The target was a DUF2147 domain-containing protein from Pseudomonadota, and the sequence used, which may be one domain of it, was: MKNATRATLLALACALLTPAAWAQSAAGTWKTIDDETKQAKALVQISEGADGQLSGRIVKLFNKPDAVCEKCDGANKGKPINGLTIVWGLKKDGEVWNGGEILDPKSGKVYSAKMKLVDGGSKLEVRGFLGVSLLGRTQVWERQ
The starting binder, a minibinder of 74 residues, was: IFDEGVSAEEYEYYASLAREIFRLARERGGSSARRRRRIRRLVRELFRSMASSGFPLDKENRATLERLRRLENQ

Folding the sequences together gives this model.
């Protein structure tokens, strides 16, 4: 009887100690939405590196799959947008990821970035903003 | 991603005005009346230009604008 009670408590404790299933990750594939047309724009794959930093790469463009980053600087100039890394350097800070950057391939501009999971982890708030001004724009991406 | 409705150039202009306002608010010494007048002028220009462009007024932008508005009154 005592052994059955201990086994029951251990099983319950193990179930209560699975925070990974409860603490959701931003890693995965996310659909971006055009704010004006409300149409799907791209799929972005977010990955977590060994250092815990998030990065994101465009894996599909729904329109103009052959588009290139004409206005990008440096190594990204003229690169296909499909396959381009557009988000990097995000570090977990409590309930948000911040301290990163996001590239807009249309303009070639790089913004400060932060992200937060919302709606039970089914959506990702992605904010690009202009440095110390804090002025920016937030988009909501949908987990696939 | 972030240029839809308001161009990157417009966002950079707004950010430059906000940065100058914050810089003036932190400035020490000199004429406080002249500094307050410059802050007021820049705040008015920022709000006027944003109103004409359809700038998105999400919660975080509104909080930043309120902070800038309060600096106008020093």
């Amino acid at each position: 009887m005592k052994n059955a009670t201990r086994a029951t408590l251990l099983a319950l404790a193990c179930a209560l100690l699975t925070p990974a299933a409860w603490a959701q990750s931003a890693a995965g594939t996310w659909k971006t939405i055009d704010d004006e047309t409300k149409q799907a724009k791209a799929l972005v794959q977010i990955s977590e590196g060994a250092d815990g930093q998030l990065s994101g790469r465009i894996v599909k463009l729904f329109n103009k799959p052959d588009a290139v980053c004409e206005k990008c600087d440096g190594a990204n100039k003229g690169k296909p947008i499909n396959g381009l890394t557009i988000v990097w350097g995000l570090k977990k800070d409590g309930e948000v990821w911040n301290g990163g950057e996001i590239l807009d391939p249309k303009s070639g501009k790089v913004y400060s970035a932060k992200m937060k999971l919302v709606d039970g982890g089914s959506k990702l708030e992605v904010r690009g903003f202009l440095g110390v001004s804090l002025l920016g724009r937030t988009q909501v991406w949908e987990r696939q | 991603i972030f240029d839809e409705g308001v161009s990157a150039e417009e966002y950079e202009y707004y950010a430059s005005l906000a940065r100058e306002i914050f810089r003036l608010a932190r400035e020490r010494g000199g004429s406080s009346a002249r500094r307050r007048r410059r802050i007021r002028r820049l705040v008015r220009e920022l709000f006027r230009s944003m109103a004409s462009s359809g700038f998105p007024l999400d919660k975080e932008n509104r909080a930043t604008l309120e902070r800038l508005r309060r600096l106008e009154n020093q």
All structures and all changes in binding reported here were computed with a structure prediction model, and none was measured in the laboratory.

The first candidate carried R19D and F22V in the binder's helix 1 and T64I in its helix 3. By the score it was far superior to the starting design, and it became the incumbent, the best design so far. Arg19 and Phe22 had only grazed target Val132 and Ser133. Asp19 packed on Gly131 and Val132, and its side chain hydrogen-bonded to Ser133 and to the backbone of Val132 and Ser133, while Val22 packed on Val132 and Ser133. Ile64 packed on target Leu134 as well as Leu135, where Thr64 had reached only Leu135. A small acid that can accept hydrogen bonds probably suited this loop better than a long basic chain, but the three substitutions were not separated.

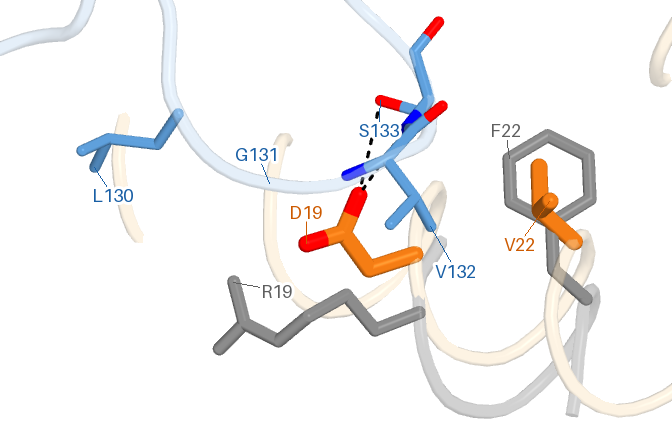
R19D and F22V beside target Leu130, Gly131, Val132 and Ser133, with the old side chains in gray, the new ones in orange and the target's residues in blue. These views use one predicted model apiece and draw its polar contacts as dashes; the text goes by what most predictions agree on, which may be fewer bonds.

Next came F2W in the N-terminal loop, with E10A and Y11F in helix 1. This candidate was inferior by the score, and the incumbent stayed. Trp2 still packed on target Ile102, Gly128, Arg137 and Gln139, but it lost Tyr111 and Thr138 and the backbone hydrogen bond to Arg137. Phe11 kept most of the packing of Tyr11 but not its side-chain hydrogen bonds to the backbone of target Leu130 and Leu135. Residue 10 had no steady contact before or after. The lost hydrogen bonds may have contributed, though no single substitution could be blamed.

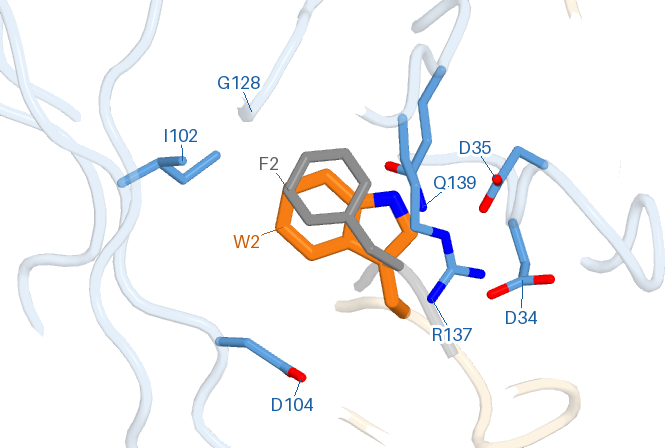
F2W near target Asp34, Asp35, Ile102, Asp104, Gly128, Arg137 and Gln139.

M50L in helix 2 and E72L in helix 3 made up the following candidate, whose predicted binding was about equal to the incumbent's, so nothing was carried forward. Neither residue touched the target steadily in either form, which probably explains the small effect.

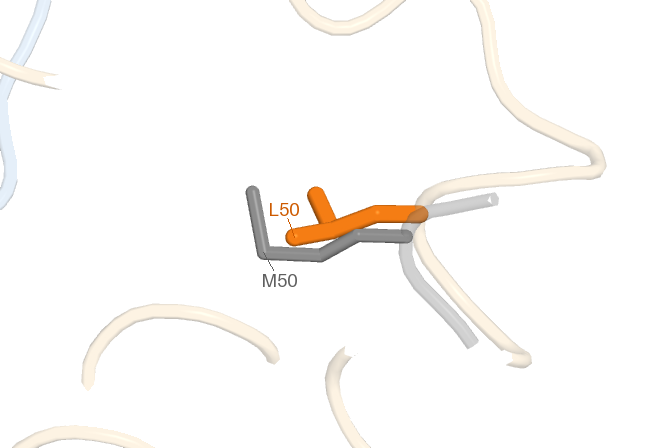
M50L, with no target residue close enough to be drawn.

Another candidate combined Y11I, Y14F and R23I, all in helix 1. It was predicted to bind far more weakly and was set aside. Tyr11 had packed on target Tyr111, Leu130, Leu135, Gly136 and Arg137 and hydrogen-bonded to the backbone of both leucines; Ile11 only grazed Tyr111, Leu130 and Arg137. Residue 14 kept its slight touch on Leu135, and residue 23 lost a marginal one to Val132. The likeliest reason was that isoleucine, smaller and without an aromatic ring, left the surface around residue 11 poorly covered.

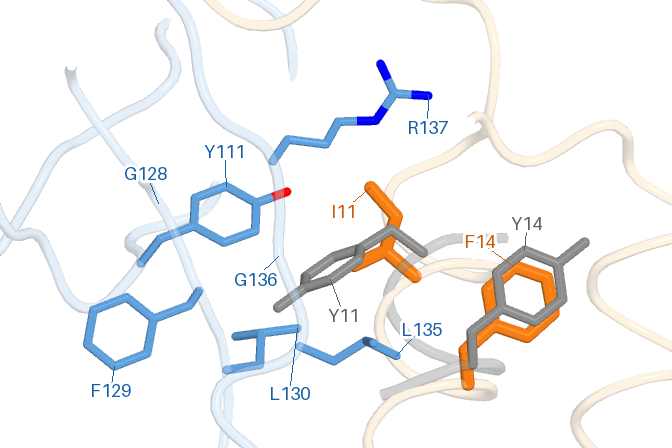
Y11I and Y14F near target Tyr111, Gly128, Phe129, Leu130, Leu135, Gly136 and Arg137.

F2W and Y11F then appeared together with Y14M, in helix 1. By the score this candidate was level with the incumbent, which was kept. Trp2 packed on target Ile102, Asp104, Tyr111, Gly128, Arg137 and Gln139, and Phe11 held every packing contact of Tyr11 while losing its hydrogen bonds. Met14, like Tyr14, only grazed Leu135. The retained aromatic packing may have offset the lost hydrogen bonds.

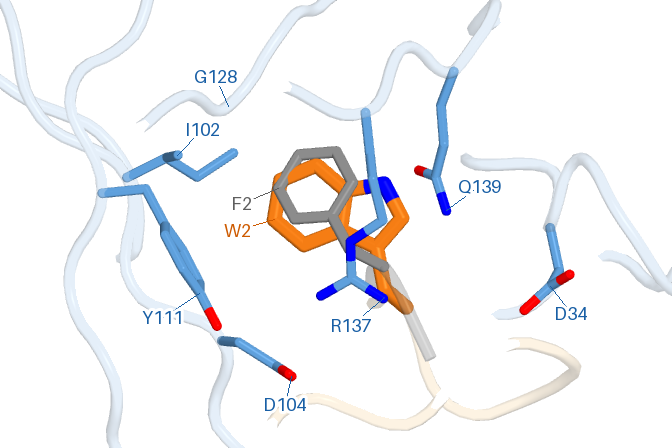
F2W near target Asp34, Ile102, Asp104, Tyr111, Gly128, Arg137 and Gln139.

The next pair was E4Y in the N-terminal loop and I64E in helix 3. Predicted binding was far weaker, and the incumbent stood. Glu4 had formed a salt bridge with target Lys41, whereas Tyr4 packed on Arg137. Glu64 still packed on Leu134 and Leu135, reached Ser133 and gained a side-chain hydrogen bond to the backbone of Leu134. Even so, a charged group against two leucines was probably costly, although E4Y may have shared in the loss.

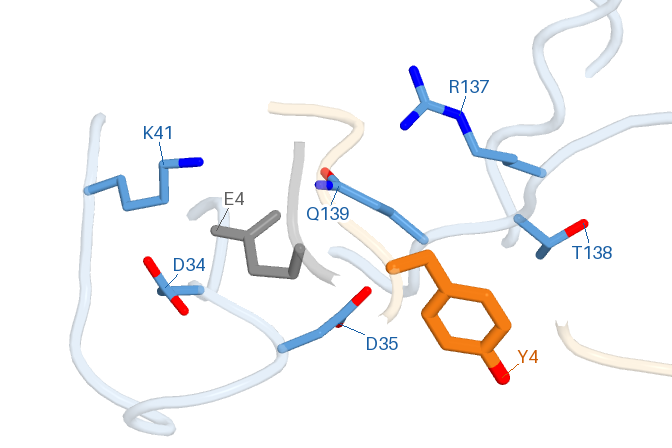
E4Y near target Asp34, Asp35, Lys41, Arg137, Thr138 and Gln139.

A18D in helix 1 and E60D in helix 3 followed, and the pair was far inferior by the score, so neither was kept. Ala18 had lightly touched target Ser133 and Leu135, and Glu60 had formed salt bridges with Lys114 and Arg127. The model gave no dependable placement for the variant, so its new contacts could not be read. One possibility is that aspartate, a shorter acid than glutamate, served the two basic residues less well.

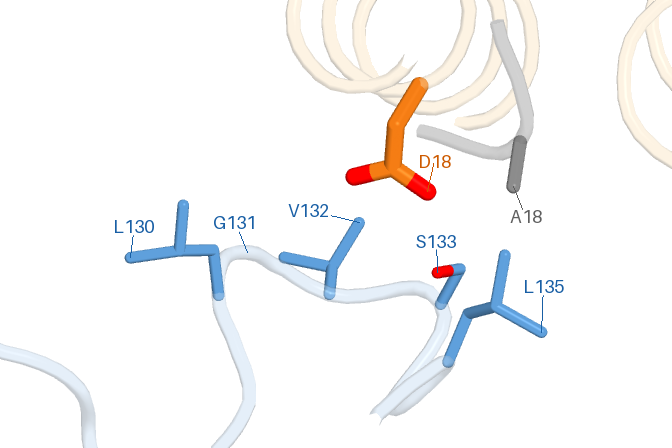
A18D, with the variant laid onto the earlier design's pose, near target Leu130, Gly131, Val132, Ser133 and Leu135.

E12R in helix 1 was then combined with I64V and L65K in helix 3. This candidate was predicted to bind far more weakly and was rejected. Glu12 had paired with target Lys109, Ile64 had packed on Leu134 and Leu135, and Leu65 on Leu135. Again the predicted pose was too uncertain to show what replaced these contacts. Arginine facing Lys109 would place like charges together, a plausible cause but not an isolated one.

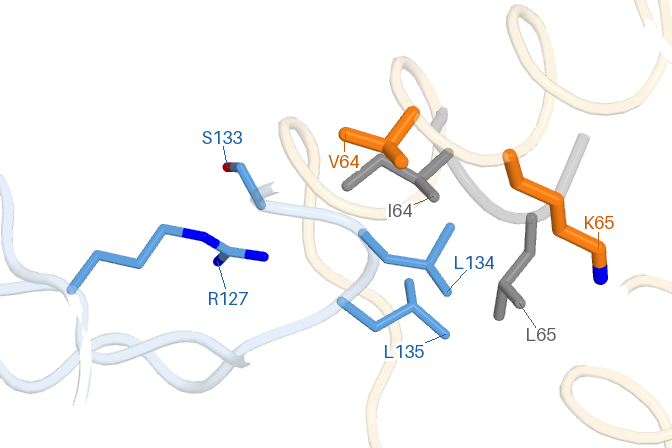
I64V and L65K near target Arg127, Ser133, Leu134 and Leu135.

F2W returned, now with E4P, both in the N-terminal loop. The candidate was superior by the score and became the incumbent. Trp2 kept the packing on target Ile102, Tyr111, Gly128, Arg137 and Gln139, and its side chain hydrogen-bonded to the backbone of Arg137. Pro4 gave up the salt bridge with Lys41 and only grazed Asp104 and Arg137. Nearby, Ile1 moved from Ile102 and Asp104 to pack on Ile58, with a backbone hydrogen bond to Thr32. Tryptophan's large aromatic surface and its polar group probably both helped, but the contacts did not divide the credit between the two substitutions.

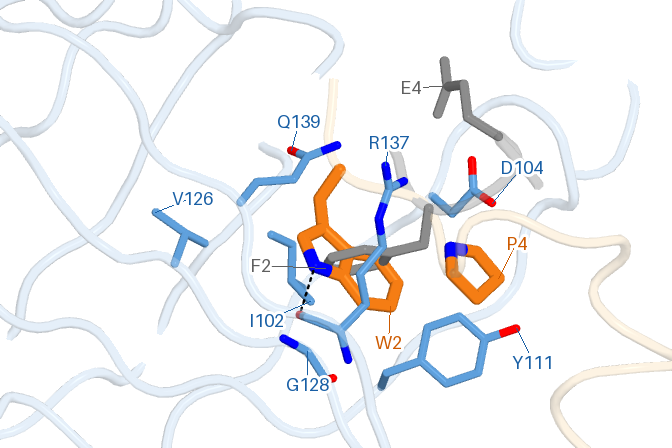
F2W and E4P, with the old binder laid onto the new pose, near target Ile102, Asp104, Tyr111, Val126, Gly128, Arg137 and Gln139.

Onto that design went I1K and P4R in the N-terminal loop and E12N in helix 1. Predicted binding was far weaker, and the incumbent was unchanged. Ile1 had packed on target Ile58, Leu61 and Pro105; Lys1 and Arg4 made no steady contact at all. Asn12 merely grazed Lys109, Tyr111 and Leu130, and the unchanged Trp2 lost its packing on Ile102, Tyr111 and Gly128. A charged lysine was probably a poor match for the greasy site that had held Ile1.

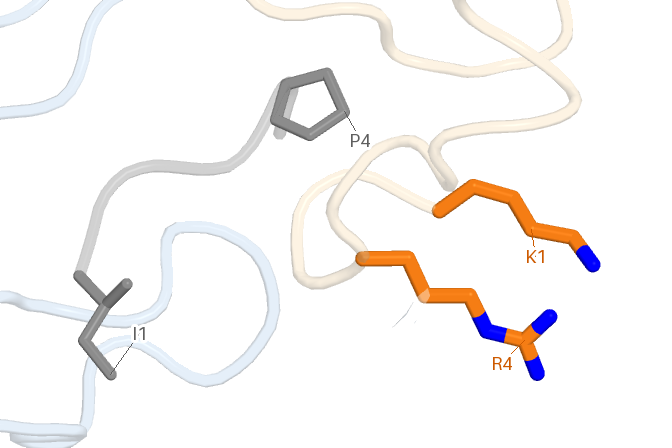
I1K and P4R, with the old binder laid onto the new pose and no target residue close enough to be drawn.

G5L, at the end of the N-terminal loop, was joined by Y11L and Y14L in helix 1. The result was far inferior by the score and was not carried forward. Leu5 gained packing on target Arg137, but Leu11 kept only Tyr111 and Leu130 of the broad contact made by Tyr11, and lost its hydrogen bonds. Residue 14 still only grazed Leu135. As with Y11I, the missing aromatic ring was a reasonable suspect.

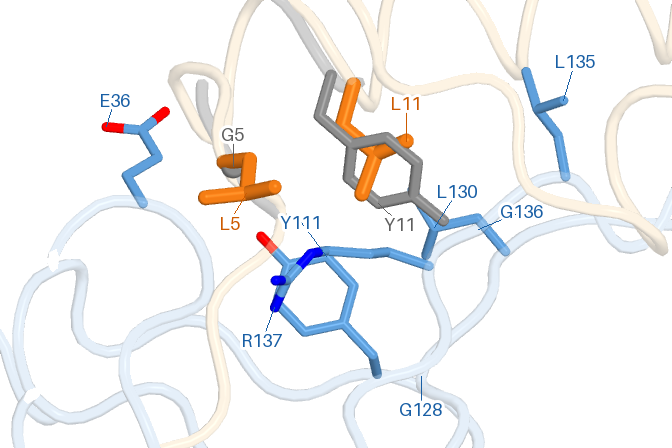
Y11L and G5L near target Glu36, Tyr111, Gly128, Leu130, Leu135, Gly136 and Arg137.

A further candidate held W2S and D3W in the N-terminal loop and D58S in the loop before helix 3. It was predicted to bind far more weakly, and the incumbent remained. Ser2 lost all steady contact, Trp3 packed on target Arg137 but had no salt bridge with it, and Ser58 lost both the salt bridge with Arg127 and the side-chain hydrogen bond to the backbone of Thr138. The whole binder also shifted on the target. Losing one large aromatic side chain and two acidic ones at once was probably enough to loosen the predicted interface.

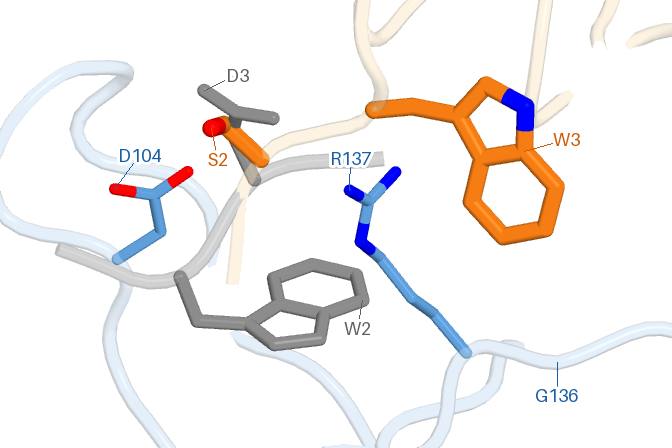
W2S and D3W, with the old binder laid onto the new pose, near target Asp104, Gly136 and Arg137.

I1M and D3A in the N-terminal loop were combined with D19H in helix 1 and E60D in helix 3. By the score this was far inferior, and it was dropped. The incumbent's Asp3 had bridged to target Arg137, Asp19 had hydrogen-bonded at Val132 and Ser133, and Glu60 had paired with Lys114 and Arg127. No trustworthy pose emerged for the variant. The removal of acidic groups facing basic residues may have mattered, but four simultaneous changes hid their separate effects.

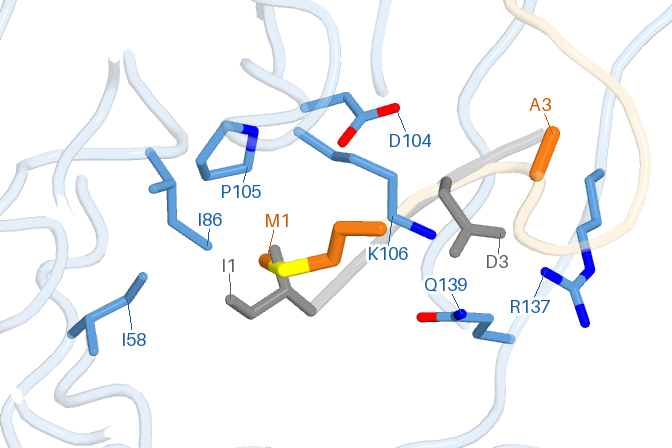
I1M and D3A, with the variant laid onto the earlier design's pose, near target Ile58, Ile86, Asp104, Pro105, Lys106, Arg137 and Gln139.

A8I and D19Y in helix 1, F55Y in the loop before helix 3 and R67Q in helix 3 came next. Predicted binding was again far weaker, and the incumbent held. Tyr19 lost every steady contact that Asp19 had made with target Gly131, Val132 and Ser133. Tyr55 exchanged packing on Leu135 for a side-chain hydrogen bond to the backbone of Gly136, Ile8 still made only light contacts, and Gln67 lost a slight touch on Ser133. The bulkier, uncharged tyrosine at position 19 was the clearest loss in the contacts, though not a proven cause.

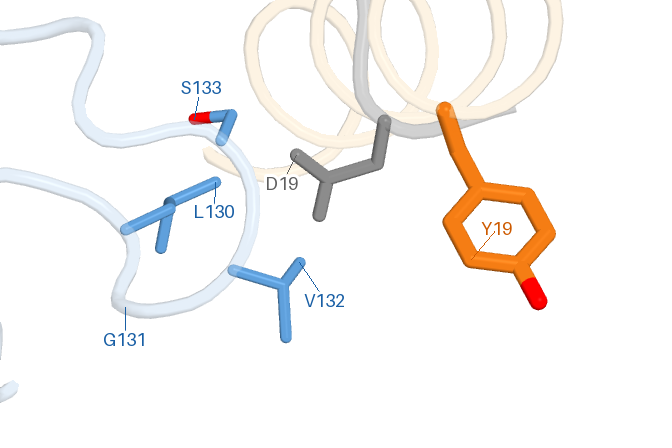
D19Y near target Leu130, Gly131, Val132 and Ser133.

E12F and D19R in helix 1 were paired with D58Q in the loop before helix 3. The candidate was far inferior by the score and was discarded. In the incumbent, Glu12 had packed on target Lys109 and hydrogen-bonded to Tyr111, Asp19 had held the loop at Val132 and Ser133, and Asp58 had bridged to Arg127. The variant's pose was unreliable, so only the old contacts could be interpreted. All three substitutions removed an acid from a site with basic or hydrogen-bonding partners, which may account for the drop.

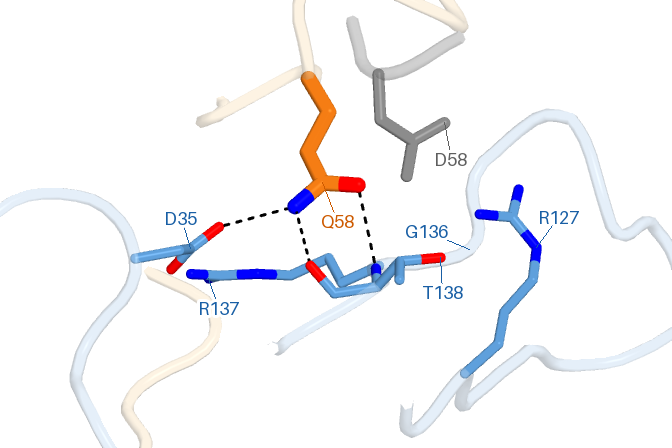
D58Q near target Asp35, Arg127, Gly136, Arg137 and Thr138.

Another candidate brought together Y11F and Y14F in helix 1, A51R in helix 2 and N61T in helix 3. It was predicted to bind more tightly and replaced the incumbent. Phe11 retained the packing on target Tyr111, Phe129, Leu130, Leu135 and Gly136 without the hydrogen bonds of Tyr11. Phe14 still only grazed Leu135, and Arg51, like Ala51, had no steady contact. Thr61 kept the side-chain hydrogen bonds to Arg127 and to the backbone of Gly136, but not the packing on Leu135. Glu12 also regained a salt bridge with Lys109. Phenylalanine may simply have suited this largely nonpolar patch, but the contacts did not clearly explain the gain.

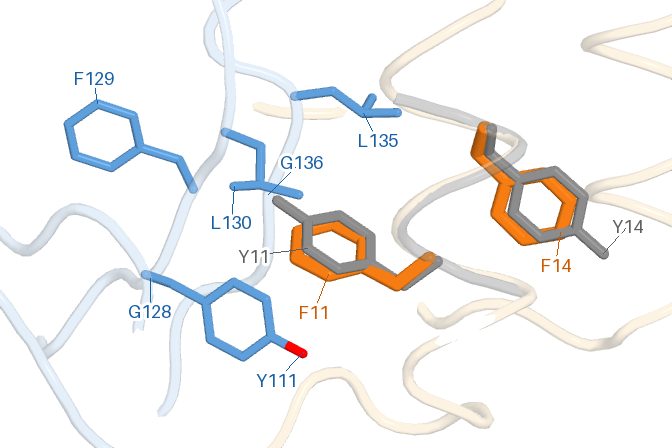
Y11F and Y14F near target Tyr111, Gly128, Phe129, Leu130, Leu135 and Gly136.

D3Q in the N-terminal loop, E12D in helix 1, P56I in the loop before helix 3 and E60G in helix 3 were then introduced together. This candidate was far inferior by the score, and the incumbent was retained. Asp3 had bridged to target Lys41 and Arg137, Glu12 to Lys109, and Glu60 to Lys114 and Arg127; none of these salt bridges survived. Ile56 also lost the packing of Pro56 on Arg137. The loss of so many charge pairs was the most likely reason.

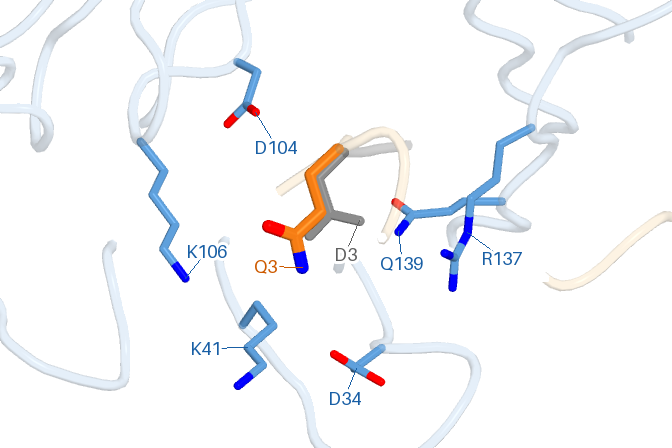
D3Q near target Asp34, Lys41, Asp104, Lys106, Arg137 and Gln139.

W2H in the N-terminal loop, F11W in helix 1 and I64Y in helix 3 formed one more candidate. It was predicted to bind far more weakly, leaving the incumbent in place. Trp2 had packed widely, from target Ile102 to Gln139, Phe11 had covered Tyr111, Phe129, Leu130, Leu135 and Gly136, and Ile64 had packed on Leu134 and Leu135. The variant had no reliable pose. All three sites had fitted their side chains closely, so altered size may have disturbed them, but which one mattered most stayed unknown.

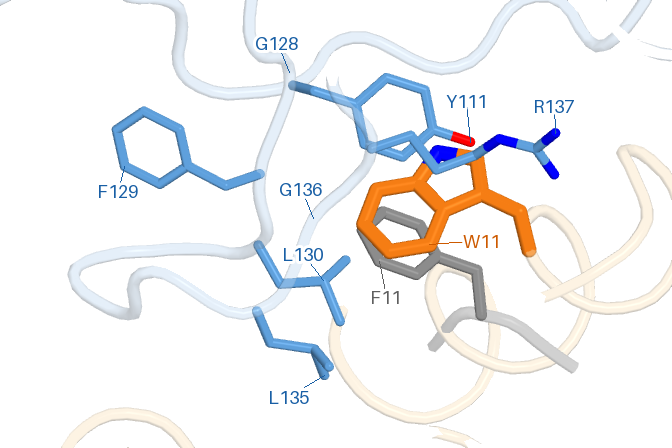
F11W near target Tyr111, Gly128, Phe129, Leu130, Leu135, Gly136 and Arg137.

The best design overall was the candidate that introduced Y11F, Y14F, A51R and N61T on top of the earlier gains, and by the score it was far superior to the starting design. Its sequence was: IWDPGVSAEEFEYFASLADEIVRLARERGGSSARRRRRIRRLVRELFRSMRSSGFPLDKETRAILERLRRLENQ

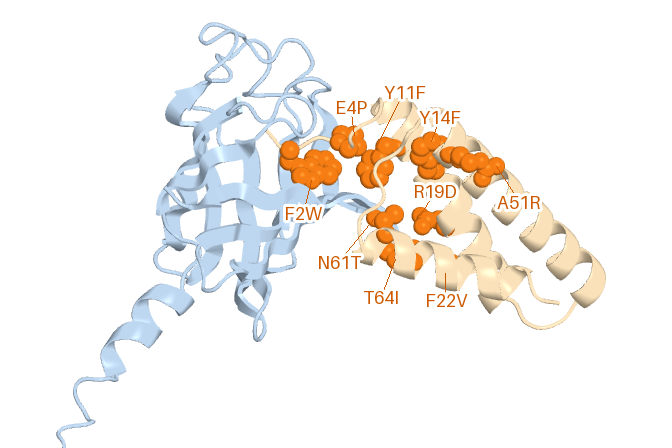
The whole final complex, with the target in pale blue, the binder in pale orange and the side chains that differ from the start as orange spheres.

Taken together, the predictions favored a binder that set acidic side chains against the target's basic residues and nonpolar ones against its greasy patches. Asp3 faced target Lys41 and Arg137, Glu12 faced Lys109, Asp58 faced Arg127, and Glu60 faced Lys114 and Arg127. Every candidate that altered one of these four acids scored far worse, even when E12D or E60D kept the charge, although other substitutions were always present. Asp19 was favored at the Val132 and Ser133 loop, where arginine, histidine and tyrosine all appeared in weaker designs.

Position 2 favored a large aromatic side chain. Tryptophan's benefit depended on its company, while serine and histidine appeared only in far weaker candidates. Position 11 favored phenylalanine or tyrosine over leucine or isoleucine, and tryptophan there remained unresolved. Ile64 suited target Leu134 and Leu135; glutamate, valine and tyrosine at that position all came with large losses, none of them isolated. Ile1 and Val22 filled smaller nonpolar sites, and Thr61 supplied polar contacts to Arg127 and Gly136. What the predictions advised against was basic side chains facing the target's lysines and arginines, charge placed against its leucines, and the loss of aromatic cover at positions 2 and 11. Positions without steady contact, such as 50 and 72, appeared to matter little.